# Mutations in a minibinder against a bacterial four helix bundle protein

The binder covers a mostly helical surface of its target, a bacterial four helix bundle protein. This surface takes in the start of the target's first helix, a stretch from the middle of the chain and one face of the C-terminal helix. The 68-residue minibinder meets it mainly through its own third and fourth helices. All structures and effects on binding described here are computed predictions, and none has been measured.

Target sequence: MGGEQALQVKTADIALRIIKMVEALPPGPIANVIGHQVLRSGTSIGANYRAAARAKSKADMVNKLKIVEEEADETIYWLDLLVKSELVPENRLKPLMNEVEQVVALTVASIKTIRANQRS

Starting binder sequence: QDEEGFFSLEELEERNPAAVAYLAEELGVSEEMLAESVQIIARALDLEDPEEAAEAFASALGIPYVED

The predicted pose of the binder on its target:
Amino acid sequence: MGGEQALQVKTADIALRIIKMVEALPPGPIANVIGHQVLRSGTSIGANYRAAARAKSKADMVNKLKIVEEEADETIYWLDLLVKSELVPENRLKPLMNEVEQVVALTVASIKTIRANQRS
Amino acid sequence: QDEEGFFSLEELEERNPAAVAYLAEELGVSEEMLAESVQIIARALDLEDPEEAAEAFASALGIPYVED
């Protein structure tokens, strides 16, 4: 029972940290565009992970997990762009990026496992 | 809406703690996060045996499954 909430907690924490990071971005058109993008993708990770955990069918679960993977990968892209555009120092975002990478790794692994072992 | 797993992290670790630790390390995640993913997979595949679910996970990734 305890383990079933770790990823839900992690993805919720990721969302909150992204919200806080975006609120701290300097004003400007580049920060506004990238901030909007990462806010959307970063908060969608947990929402779709929750939907995957509650899926009624294997197909629905896989579909939701694929969305988690896509949103998490997109989030990494936007975080990296904030670093490369020098809007946020790398050492400030590296821990967050690593945690999103963990979500990607588990999500990819889960999808592969389900697909490789579909029986009924 | 969180009473979905067939087994807990403790149950998974009791069956093969070395494998749980190894898989978590290989993926760069905590054992708690790994266990939740294994539980979700187990539910998707209708696997009640935690070790069977963890072995399927490792096999799909090409990661050696460590036996006791």

Each candidate is made from the parent, the best design up to that point, and is compared with it. Target residues are labelled as such, and all others belong to the binder.

(1) L45V shortens a leucine in helix 3 that rests against target I114 and N117. The mutation is predicted to leave the binder holding the target far less tightly, and it is dropped. No reliable bound arrangement emerges, so new contacts cannot be assigned. Valine may fall short of the surface that leucine reaches, and its branching next to the backbone is less suited to a helix.

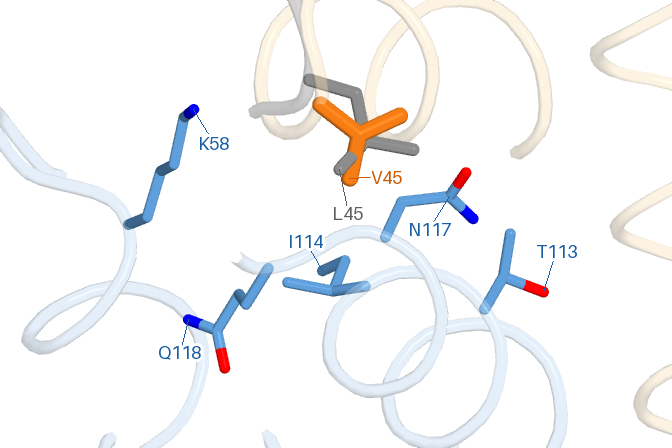
L45V near target I114 and N117, with the old side chain in gray, the new one in orange and target residues in blue. Only one of the repeated predictions is pictured each time, with dashes for its possible hydrogen bonds; a bond that most other predictions lack is treated as absent in the text.

(2) S37A, A44S and A56R are made together. A44 lies against target I114, while S37 only grazes target L7, L106 and S110, and A56 grazes target T113 and N117. Taken as a set, they hurt predicted binding and are not kept. S44 retains its contact and adds a backbone hydrogen bond with target K58, and R56 hydrogen-bonds to target N117, but L45 loses target I114. The new polar contacts may not repay the lost nonpolar packing, although no single mutation can be blamed.

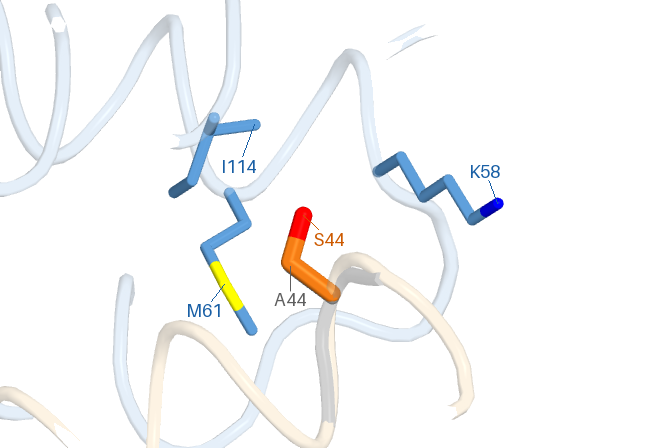
A44S with target K58, M61 and I114.

(3) R43G removes a helix 3 side chain that hydrogen-bonds to the backbone of target A53. The change seems to hurt modelled binding, so the parent stands. The candidate cannot be placed on the target with confidence. Glycine gives up the arginine's hydrogen bond and tends to loosen helices, and either effect could contribute.

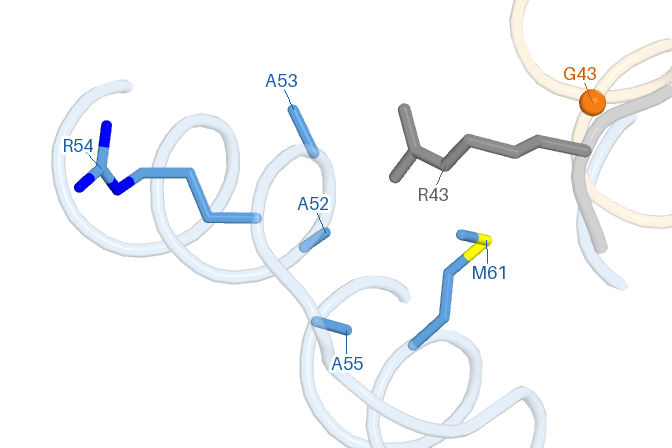
R43G beside target A52, A53, R54 and A55.

(4) I40L moves the branch point of a helix 3 side chain that contacts target Y49 and M61. Next to the parent, this candidate is predicted to bind better, and it becomes the new parent. L40 keeps target M61 and trades target Y49 for target L65. Because the two side chains are equal in size, the gain probably reflects a better-fitting shape or leucine's stronger preference for helices.

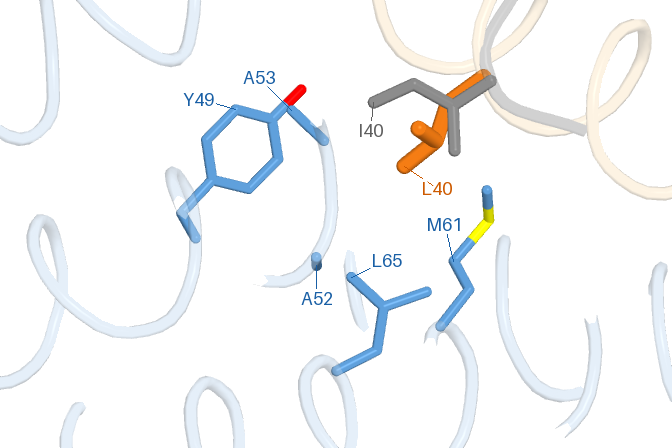
I40L among target Y49, M61 and L65.

(5) E10V, G28Y and A56L alter three separate sites. E10 in helix 1 brushes target G2, the loop residue G28 makes a backbone hydrogen bond with target Q102, and A56 in helix 4 brushes target T113 and N117. In short, weaker binding is expected, and the set is discarded. V10 has no lasting contact, Y28 keeps the backbone bond, and L56 meets target N117, while L40 shifts from target L65 back to target Y49. The added hydrophobic groups apparently find little nonpolar surface to cover.

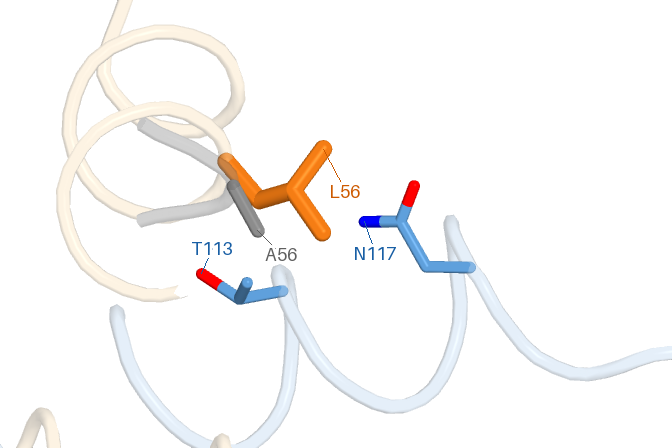
A56L with target T113 and N117.

(6) I41L, F57Q and A60E all face the target's C-terminal helix. I41 contacts target S110 and T113, F57 contacts target A109, and A60 sits against target K112 and T113. Together the mutations leave predicted binding far weaker, and none is retained. The complex is too uncertain to show new contacts. Polar and charged groups may be costly to bury in this closely packed area, but their effect cannot be separated from that of I41L.

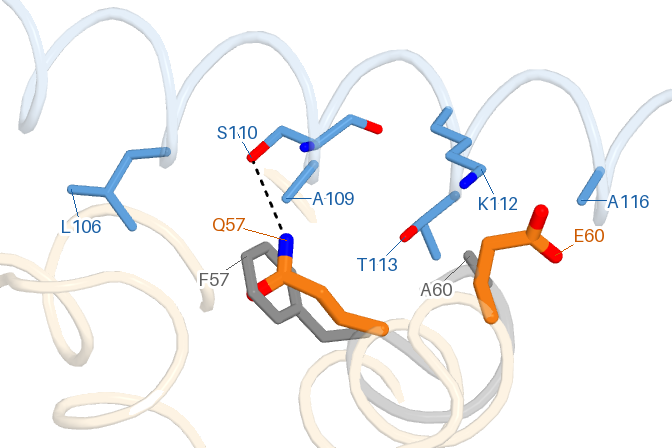
A60E and F57Q near target A109, K112 and T113.

(7) M33F, E36L and Q39L lie along helix 3. M33 contacts target L7, K10 and L106, and Q39 skims target E4. E36 hydrogen-bonds to target Y49 and to the backbone of target A6 and L7. This combination greatly hurts computed binding and is set aside. F33 spreads over a wider patch, including target I14 and V103, while L36 touches target A6 and L7 without any hydrogen bonds. Loss of the glutamate's polar network is a plausible cause, though it is not tested alone.

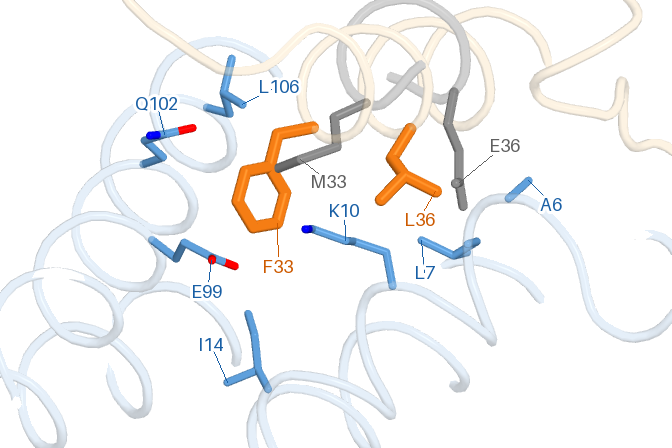
M33F and E36L with target A6, L7, K10, I14 and L106.

(8) S37A, now made alone, removes the hydroxyl from a helix 3 serine in light contact with target L7, L106 and S110. The change appears to hurt predicted binding, and serine stays. A37 makes the same light contacts, so these do not explain the result.

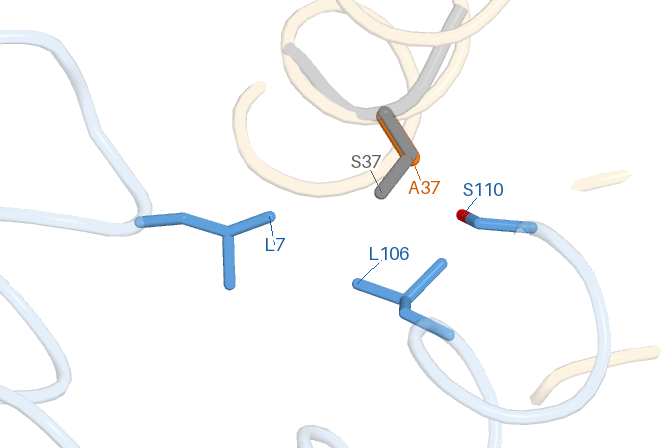
S37A near target L7, L106 and S110.

(9) S37M puts a long nonpolar side chain at the same lightly touching position. Relative to the parent, the candidate is modelled to bind worse, and it is dropped. M37 now packs against target L106 and S110. Since both smaller and larger nonpolar replacements lose ground, the site may prefer a small polar residue.

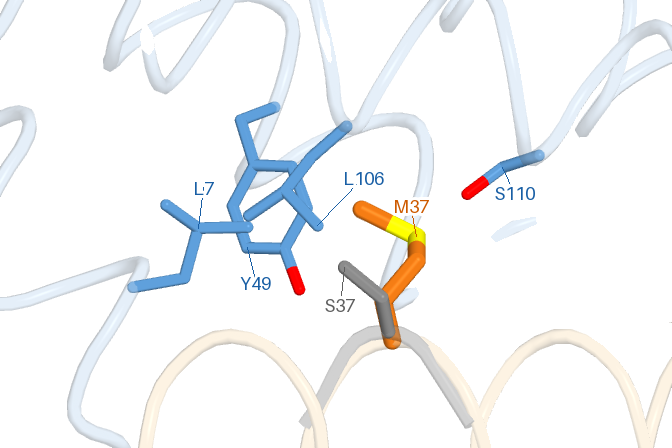
S37M with target L7, Y49, L106 and S110.

(10) M33V and F57L shrink two hydrophobic residues, the first lying on target L7, K10 and L106 and the second on target A109. The prediction, in brief, is worse binding, and the parent is unchanged. V33 reaches only target A6 and L7, whereas L57 keeps target A109 and adds target T113. The likelier liability is valine, which no longer spans the target's first and last helices.

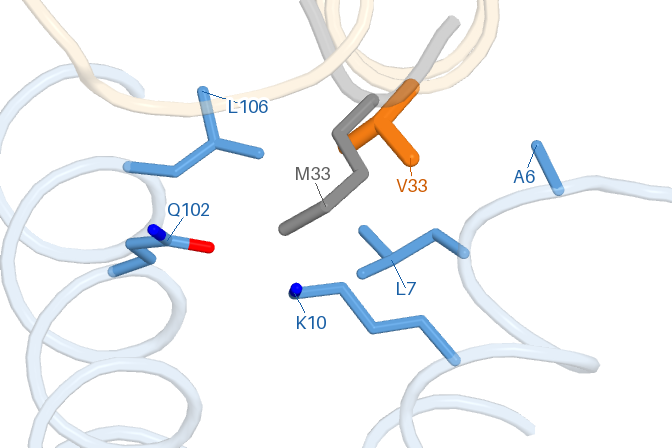
M33V with target A6, L7, K10 and L106.

(11) Q39M, R43L and L45Y change the later part of helix 3. Q39 skims target E4, R43 hydrogen-bonds to the backbone of target A52, A53 and A55, and L45 rests on target I114 and N117. These mutations are expected to leave the binder far less tightly bound, and they are rejected. No dependable placement is found. The loss is consistent with candidates 1 and 3, in which replacing either L45 or R43 alone is unfavorable.

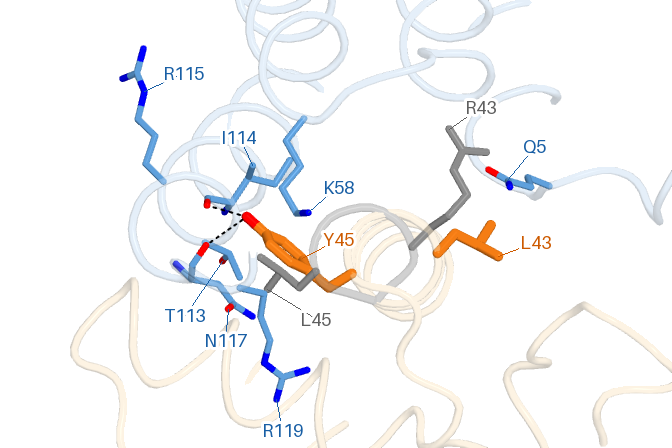
L45Y and R43L with target residues including K58, I114 and N117.

(12) F57L alone replaces the helix 4 ring that lies on target A109. It makes little difference to predicted binding, and the parent keeps F57. L57 contacts target A109 and T113, so an aliphatic side chain seems able to stand in for the ring. This points to M33V as the source of the loss in candidate 10. L40 also swaps target L65 for target Y49 here, which suggests that this shift need not be costly.

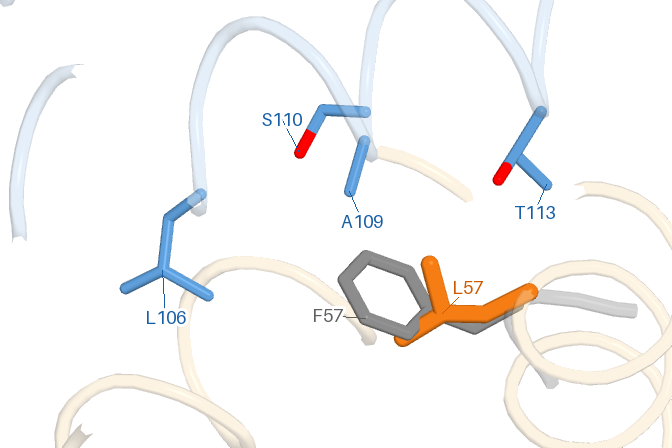
F57L beside target A109 and T113.

(13) L45W and F57L enlarge the residue on target I114 and N117 and shrink the one on target A109. Compared with the parent, the candidate is predicted to bind worse, and it is not kept. Both new residues retain those partners and add target T113, but I41 loses target S110. Given that F57L is about neutral alone, tryptophan is the probable cause, perhaps because its bulk disturbs neighboring packing.

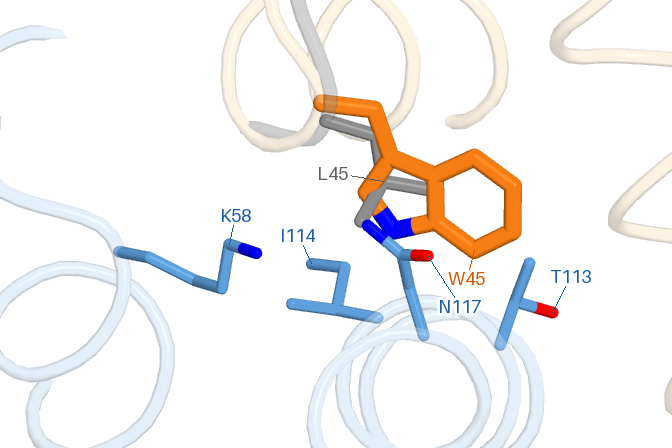
L45W with target T113, I114 and N117.

(14) R15K in helix 1 and the loop mutations N16L and I63L affect residues that have no persistent contact with the target. In short, better binding is predicted, and all three join I40L in the parent. The new residues also stay clear of the target, and G28 loses its backbone hydrogen bond with target Q102. The contacts do not account for the gain, which might arise within the binder's own fold.

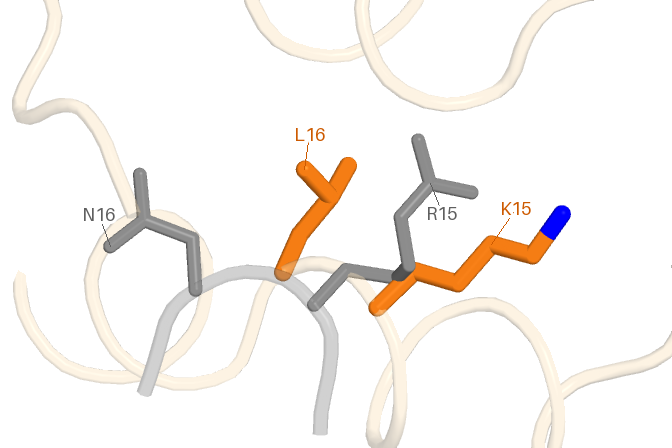
R15K and N16L, with no target residue close enough to be drawn.

(15) D2N, L40F and A60I combine a loop change away from the interface with two enlargements within it. L40 contacts target M61 and L65, and A60 contacts target K112 and T113, with a backbone hydrogen bond to the lysine. The mutations leave computed binding far weaker and are discarded. F40 adds target Y49, A52 and A53, but I60 lacks the backbone bond and L61 loses target A109. One or both larger side chains may keep the binder from seating closely.

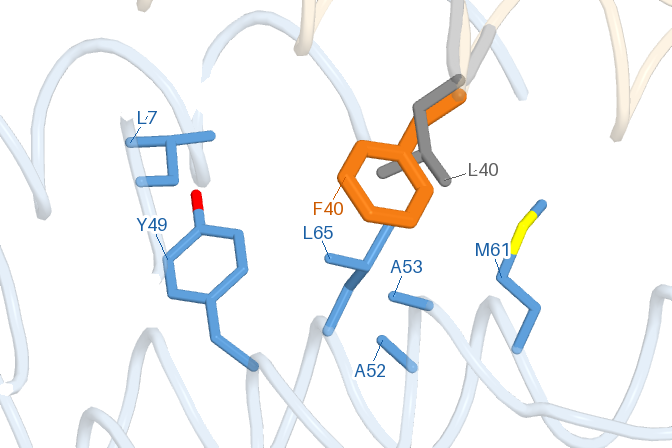
L40F among target Y49, A52, A53, M61 and L65.

(16) E3P changes a loop residue with no regular target contact, and I41V trims a helix 3 residue lying on target S110 and T113. This pair helps predicted binding, and both are carried forward. P3 lightly touches target A53, while V41 keeps both partners and adds target I114. The smaller side chain may let the helices settle closer, and proline may stiffen the binder's N-terminus, but neither effect is isolated.

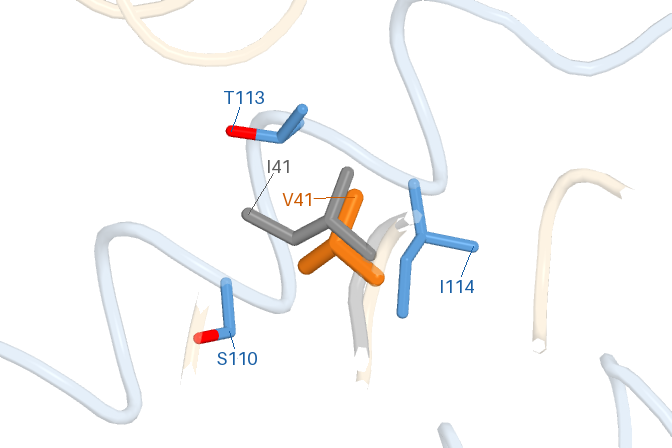
I41V with target S110, T113 and I114.

(17) L45N places an amide where leucine meets target I114 and N117, and F57L again changes the residue over target A109. The pair seems to hurt modelled binding severely and is dropped. N45 hydrogen-bonds to target K58 and keeps target N117, but both it and V41 lose target I114. L57 makes the same contacts as before. Since F57L is about neutral in an earlier parent, the likely cause is the loss of hydrophobic cover on target I114.

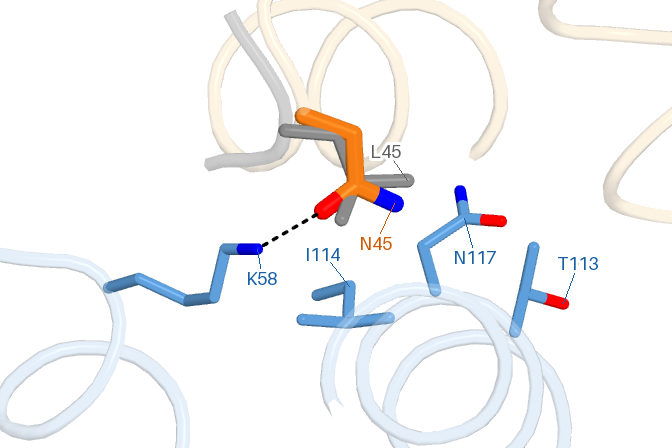
L45N with target K58, I114 and N117.

(18) E36D and S37P alter neighbors in helix 3. E36 hydrogen-bonds to target Y49 and the backbone of target A6 and L7, and S37 grazes target L7, L106 and S110. Next to the parent, the candidate is predicted to bind far worse, and it is rejected. Its position on the target is uncertain. Aspartate may be too short to make the glutamate's bonds, and proline may distort the helix.

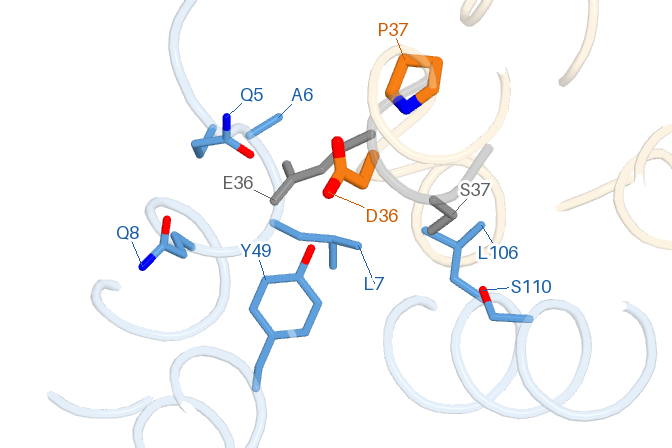
E36D and S37P, with the candidate laid onto the parent's pose, near target A6, L7, Y49 and L106.

(19) M33V, E36D and F57L each reduce a side chain. M33 contacts target A6, L7, K10 and L106, E36 bonds to target A6, L7 and Y49, and F57 lies on target A109. In brief, far worse binding is expected, and the parent stands. No trustworthy complex is obtained. The drop is larger than for M33V and F57L in candidate 10, which implicates E36D, although the parents differ.

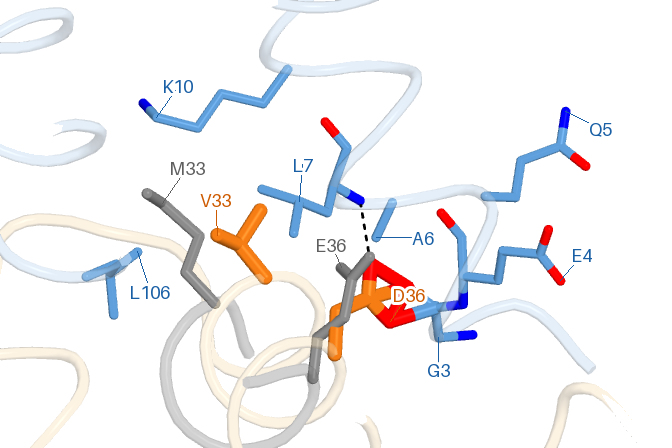
E36D and M33V near target A6, L7, K10 and L106.

The best design overall is candidate 16, which carries E3P, R15K, N16L, I40L, I41V and I63L. It is predicted to bind far better than the starting design, and its interface is modelled with confidence.

Final binder sequence: QDPEGFFSLEELEEKLPAAVAYLAEELGVSEEMLAESVQLVARALDLEDPEEAAEAFASALGLPYVED

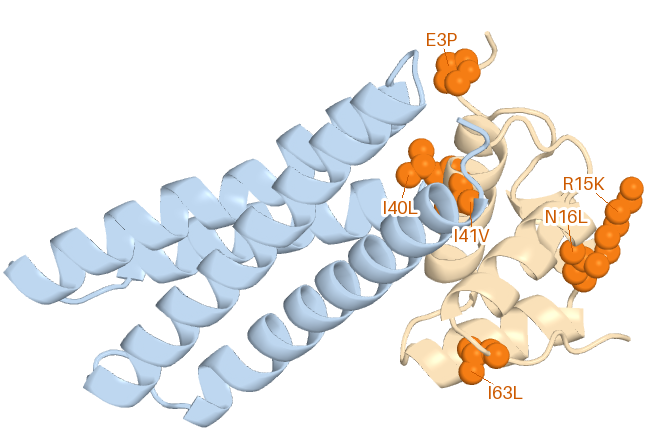
The whole final complex, with the target in pale blue, the binder in pale orange and the side chains that differ from the start as orange spheres.

The predictions favor a binder whose third helix combines closely fitted hydrophobic residues with two long polar anchors. E36 reaches target Y49 and the backbone at the start of the target's first helix, where exposed amide groups suit a carboxylate. R43 bonds to the backbone of target A52 and A53. Among the nonpolar positions, the predictions favor methionine at 33 to span target L7 and L106, leucine at 40 against target M61 and L65, and leucine at 45 over target I114. Small residues suit the close approaches, with serine at 37, valine at 41 and alanine at 44 and 60, although the last three are tested only in combinations. Position 57 accepts either phenylalanine or leucine over target A109.

The predictions disfavor shortening or removing either anchor, replacing S37 with a nonpolar residue, and making position 45 smaller, aromatic or polar. Combinations that add bulk at 40 and 60, or polarity at 57 and 60, also fare poorly. Several candidates gain contacts yet lose predicted affinity, so on this surface the fit of a side chain appears to matter more than how much of the target it touches.